A histidine at the end of a strand marks this site on a polymer-forming cytoskeletal protein from Alphaproteobacteria. The starting minibinder, 63 residues long, touches it with both a strand and a helix. All structures and outcomes here are computed predictions, and none has been measured.

Target: MAKLEKNTPNGMSSESVIGSEMEIVGDIKCNGIMRVVGKLEGTINCSELIVEENAKIIGAISADSVSIDGDVTGTIKTEAIEISSNASFSGEVYYARIAIDSGANLEAKLNHDPSGEKARKSVKPAASETDSKPAKTGNPPSDSTG

Starting binder: SPWERLSDGRLRLYQRINGYDLILEVDEYDHWFLYLDGELIAMANDRQIAEMVRQQMVALLAQ

The two are predicted to dock like this:
């Protein structure tokens, strides 16, 4: 029964942590793993960003990978992003690979941009309006195919 | 018909848009995979999410 540090909020040696009691307004640059449990308004630049379930970020994120379990509003530029079932994301993401779990709350433009050029080059990242209907295609199946 | 049933039980939707091959697949466990020119670029485990990702990708490719 000896879970020594199960609920210890220790920032393990390889990461920086914005704790649950913190509210930061500003810009953060981190050359490694950043774990956000609290609140941040501003800019984060890091290698790997982990947004915990109760965290809230408003602003801009630039990282090689992003994992979201909490609330993010704004712009994300990354190579890989995972959006978990508890996540809320509103805004835009530029990504090379994206994974989204059932239950995630998304109101976002998903811009595939593996080189980052589309984010800087496109002067009109406007969402295509209701492109909900594929061109004259048949129906997607309502069931997973056996 | 846009959907093809594969021999392993998956469904595949193939679209060619402005020279790009966009493929959406689903397995029997409701795992969705989106490929662009053969490269896996998105995954989801919900049909509505997968369709939203596909539609946004189509819009990007049509520009």

Binder I41 and M43 pair with the backbone of target I98 and I100, while the helix covers target L106, L110 and that histidine, H112. Below, positions up to 63 are the binder's, and higher ones the target's. Each mutant is made from and compared with the best design so far, the parent sequence.

What does R10->Q do at a strand position with no lasting target contact?

Result: The prediction is essentially unchanged, and the parent sequence stays. The binder shifts, but glutamine finds no steady partner either.

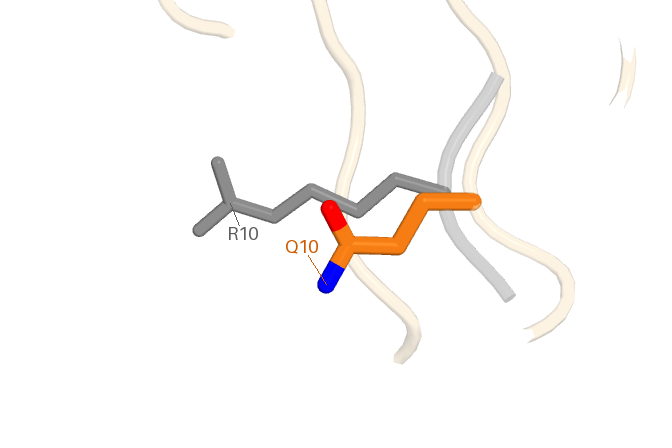
R10->Q, with the old side chain gray and the new orange; target residues, blue in close-ups, are too distant to appear. Only one of the repeated predictions is pictured each time, with dashes for its possible hydrogen bonds; some don't hold up in repeat predictions, and the text doesn't count them.

How does A44->L/L60->F fare, given that strand residue A44 grazes target I100 and helix residue L60 rests against N111?

Result: Predicted affinity falls sharply. No reliable binding arrangement emerges. Either larger side chain could crowd the interface.

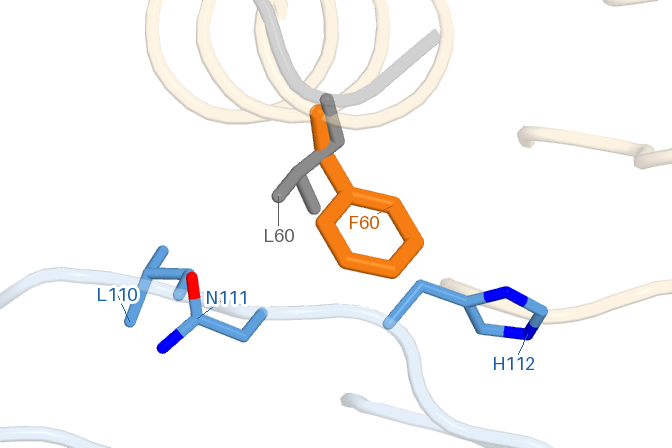
L60->F beside target L110, N111 and H112.

Helix residue Q56 hydrogen-bonds to the backbone of target A108 and L110 and lies against K109 and L110. What follows from Q56->R?

Result: The mutant is less likely to bind, by the model, and its placement is uncertain. Glutamine's amide both donates and accepts hydrogen bonds, a pairing that the longer, positive arginine probably cannot reproduce.

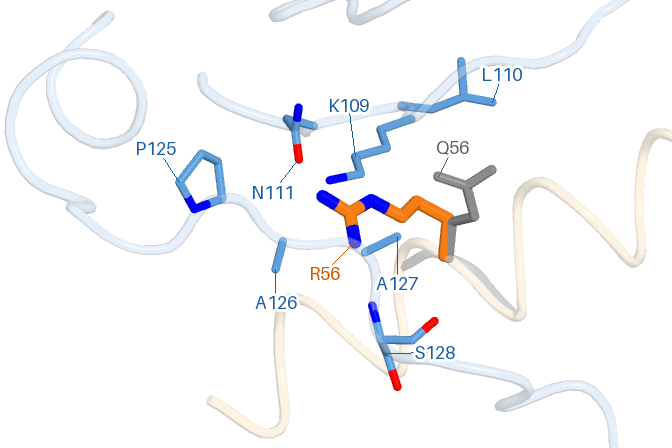
Q56->R overlaid on the earlier pose, near target K109, L110 and N111.

What about A42->M/Q63->F, where strand residue A42 brushes target I98 and terminal Q63 has no steady contact?

Result: It comes out behind in the prediction, with no dependable pose. Methionine may be too bulky beside the paired strands, though phenylalanine could also contribute.

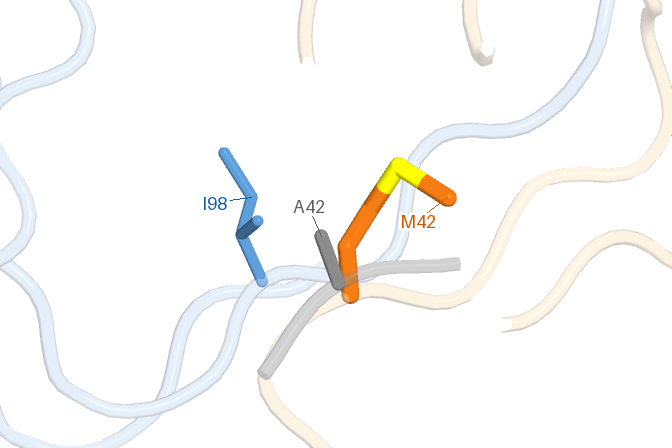
A42->M next to target I98.

What happens with L60->E, which puts a charge where leucine meets target N111?

Result: Predicted affinity rises, and this becomes the parent sequence. E60 still touches N111, and adds a hydrogen bond to the H112 backbone and a salt bridge with K118. The binder shifts, loosening M52 from L106 and L110, and Q56 from K109. A long polar side chain seems to suit this end of the site.

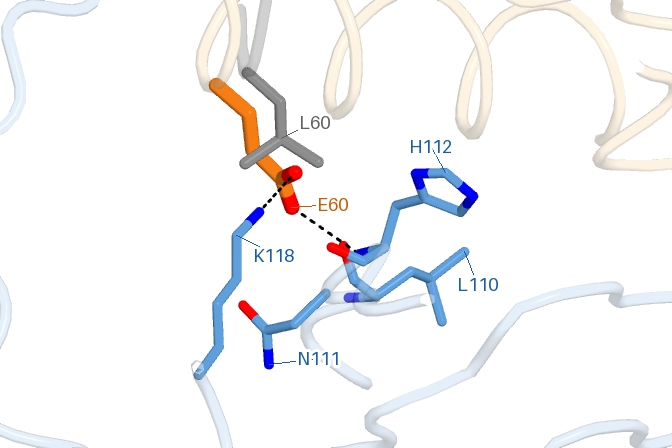
L60->E among target L110, N111, H112 and K118.

I41 pairs with target I98 and leans on H112, while A44 skims I100. How does I41->L/A44->L compare?

Result: It is far inferior by the score and cannot be placed reliably. Both mutants containing L44 do badly, suggesting limited room there, but neither isolates that substitution.

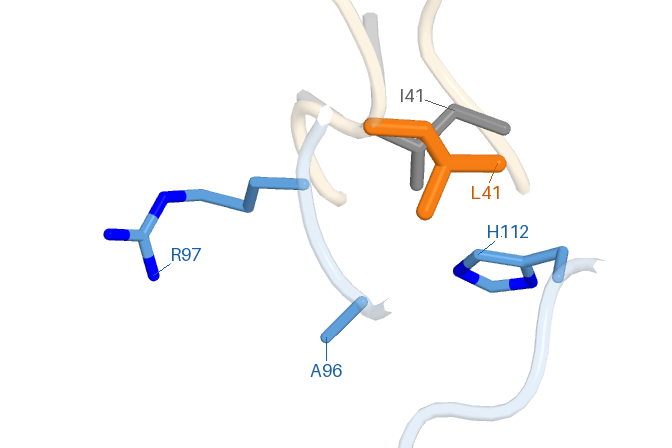
I41->L overlaid on the earlier pose, with target A96, R97 and H112.

What comes of P2->Y/L40->K/M43->Q/M52->Q? Loop residue P2 has no steady contact, strand residue L40 grazes target R97, M43 pairs with I98 and I100 and touches A99, and helix residue M52 brushes I100, L106 and L110.

Result: Predicted affinity holds about level, so none is kept. Q43 preserves methionine's contacts, plausibly because backbone pairing does not require that particular side chain. K40 lightly touches R97, Q52 skims L106 and A108, and Y2 stays unengaged.

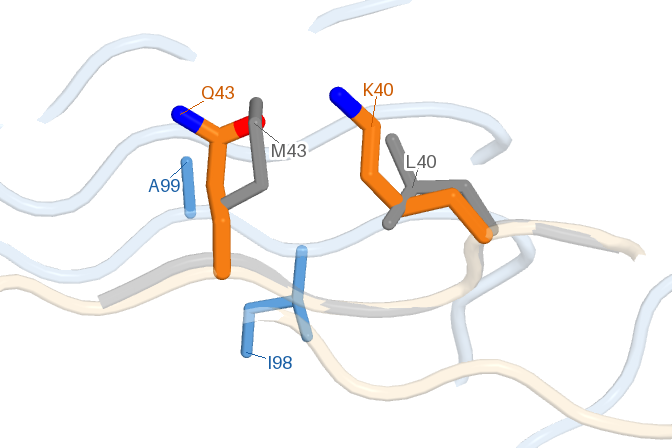
M43->Q and L40->K with target I98 and A99.

How does D46->E/E60->S/A62->Q/Q63->K do? Loop residue D46 rests on target S102, E60 engages N111, H112 and K118, helix residue A62 has no steady partner, and Q63 grazes P125.

Result: The set is predicted to destabilize the complex greatly, leaving its geometry uncertain. Serine is probably too short to replace glutamate's contacts, though the other substitutions may share the blame.

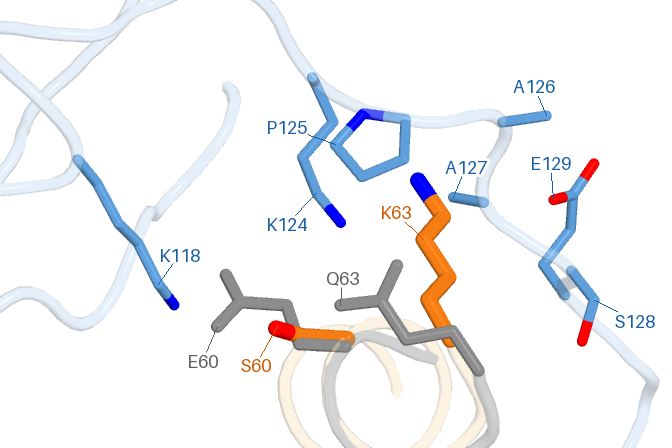
E60->S and Q63->K overlaid on the earlier pose, near target K118 and K124 through E129.

And I41->P/D46->R/M52->I/A59->L? This alters the strand partner of target I98, the loop contact with S102, a light helix contact around L106, and a helix position without steady contact.

Result: The mutant is much less likely to bind, by the model, which finds no convincing pose. Proline lacks the backbone hydrogen used in strand pairing, making it a plausible but unproven cause.

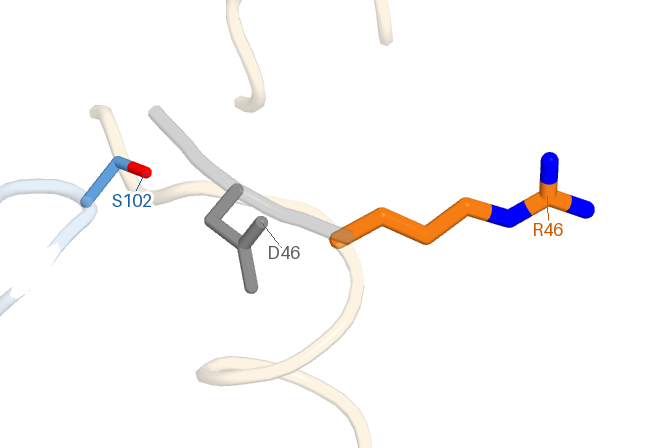
D46->R overlaid on the earlier pose, beside target S102.

What does M43->I/D46->H/M52->I/Q56->E do, where M43 pairs with the target strand, D46 meets S102, M52 skims the hydrophobic patch, and Q56 bonds to A108 and L110?

Result: Predicted affinity falls steeply, and no new contacts can be trusted. Charged glutamate cannot donate a hydrogen bond as Q56 can, which may explain part of the loss.

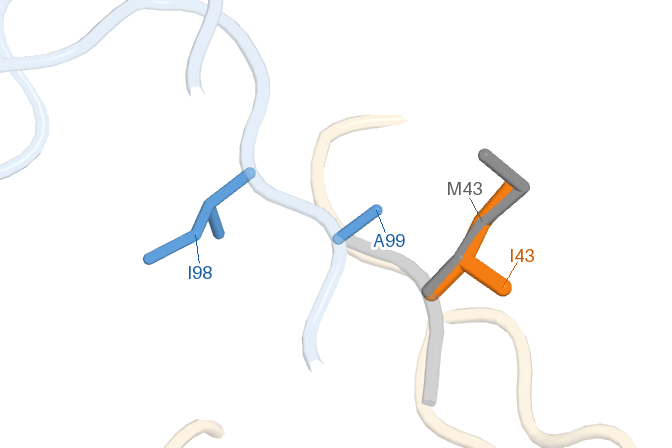
M43->I overlaid on the earlier pose, with target I98 and A99.

Helix residue I49 sits against target I100, which A44 only brushes. What is the effect of A44->W/I49->L?

Result: It comes out far behind in the prediction, without a settled pose. Bulk at position 44 is again suspect, although reshaping position 49 could also spoil the fit.

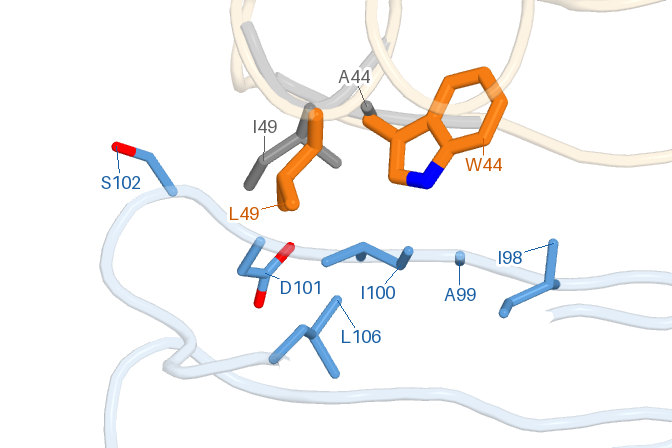
I49->L and A44->W overlaid on the earlier pose, near target I98 through S102 and L106.

How about L40->V/V53->Q, with L40 grazing target R97 and helix residue V53 lying against L110?

Result: This mutant is inferior by the score. V40 still grazes R97, Q53 contacts I100 instead of L110, and binder N45 loses its hydrogen bond to D101. A polar amide may be poorly suited to this hydrophobic patch.

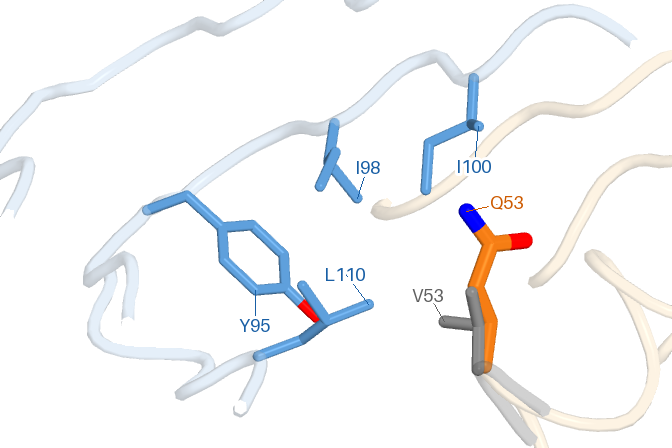
V53->Q among target Y95, I98, I100 and L110.

In the binder's loops, D8 has no steady contact, while N45 touches and hydrogen-bonds to target D101 and S102. What does D8->N/N45->K bring?

Result: The pair is predicted to stabilize the complex and enters the parent sequence. In a shifted pose, K45 touches both residues, forms a salt bridge with D101 and pairs with the I100 backbone. M52 regains L106. Since N8 stays unengaged, lysine is the likelier contributor, though it is not tested alone.

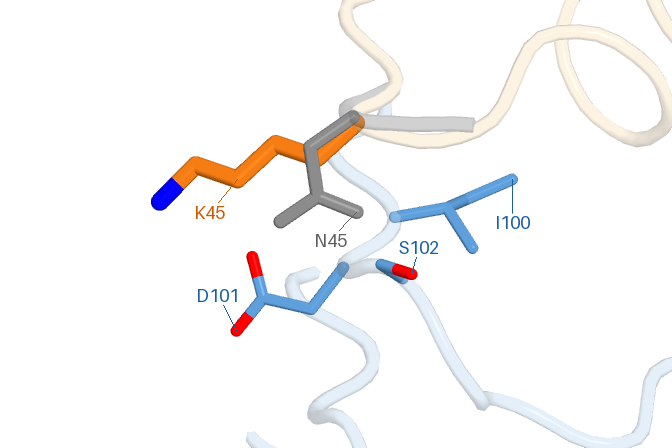
N45->K, with the old binder overlaid on the new pose, beside target I100, D101 and S102.

What follows from E28->K/K45->N/E51->M/E60->Q? Loop residue E28 and helix residue E51 lack steady contacts, K45 bridges to target D101, and E60 now only skims L110, N111 and H112.

Result: The mutant comes out ahead in the prediction and becomes the parent sequence. The binder shifts, and Q60 bonds to the H112 backbone while touching H112 and K118. N45 recovers its hydrogen bonds to D101 and S102, M52 loses L106, and K28 and M51 remain unengaged. Renewed contact at position 60 may help, but no substitution can be credited separately.

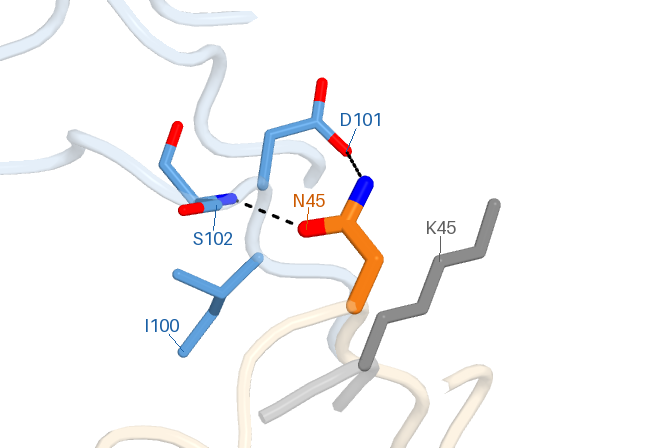
K45->N with target I100, D101 and S102.

What does L40->H change, where leucine makes only glancing contact with target R97?

Result: The two are about even by the score, and the parent sequence stands. The pose moves and N45 gains a backbone bond to I100. H40 still only grazes R97, perhaps explaining the indifference.

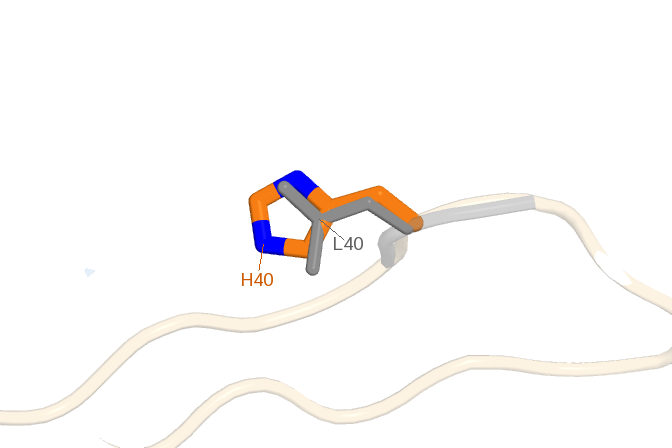
L40->H, with no target residue near enough to draw.

How does D21->Q/L36->A fare, when strand residue D21 has no steady contact and L36, on the next strand, brushes target H112?

Result: Predicted affinity falls. Neither new residue holds a target contact, and the shifted binder brings Q60 against N111. The contacts do not clearly explain the loss; removing leucine might weaken the binder's own packing.

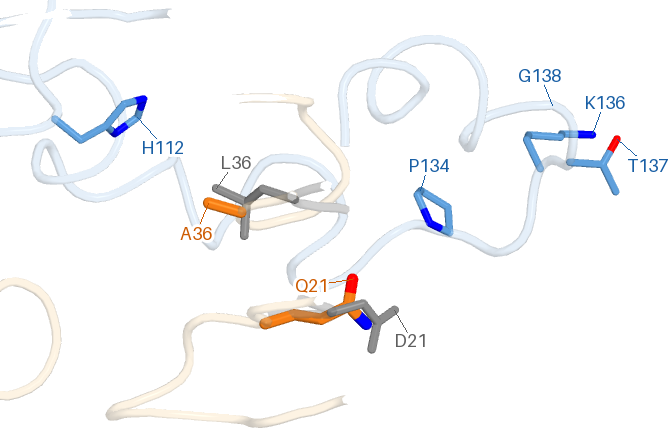
D21->Q and L36->A with target H112, P134, K136, T137 and G138.

What about Y14->A/I41->A/D46->V/Q56->I? Strand residue Y14 has no steady contact, I41 meets target I98 and H112, D46 touches S102, and Q56 bonds to A108 and L110.

Result: The mutant is far inferior by the score, with no reliable placement. Isoleucine lacks Q56's amide and alanine offers H112 less surface, so either loss could matter.

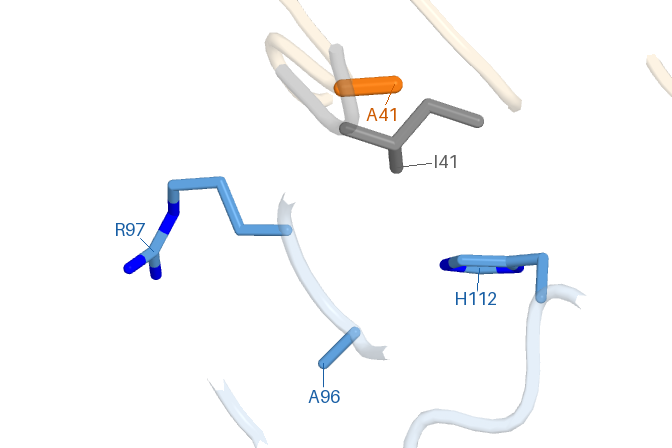
I41->A overlaid on the earlier pose, near target A96, R97 and H112.

Which design is best overall? It carries D8->N/E28->K/E51->M/L60->Q relative to the start, comes out far ahead of it in the prediction, and has a confidently modelled interface.

Final binder: SPWERLSNGRLRLYQRINGYDLILEVDKYDHWFLYLDGELIAMANDRQIAMMVRQQMVAQLAQ

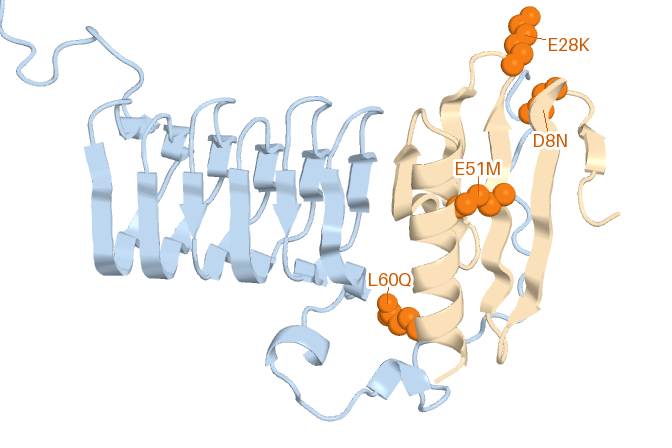
The final complex, with the target pale blue, the binder pale orange and side chains that differ from the start as orange spheres.

What does this target want from a binder? The predictions favor a strand whose positions 41 and 43 pair with target I98 and I100, with isoleucine at 41 against H112 and methionine or glutamine at 43. In the loop, they favor asparagine or lysine at 45 facing target D101, with D46 retained beside S102. On the helix, hydrophobic I49, V53 and M57 cover target I100, L110 and H112, while Q56 supplies an amide to the target backbone. Position 60 does best with a long polar residue, glutamine or glutamate, that can reach H112 and K118.

The predictions disfavor arginine at 56. Less certainly, because these substitutions come in combinations, they also argue against other replacements of Q56, bulk at 42 or 44, replacing I41 or D46, a polar residue at 53, and serine at 60.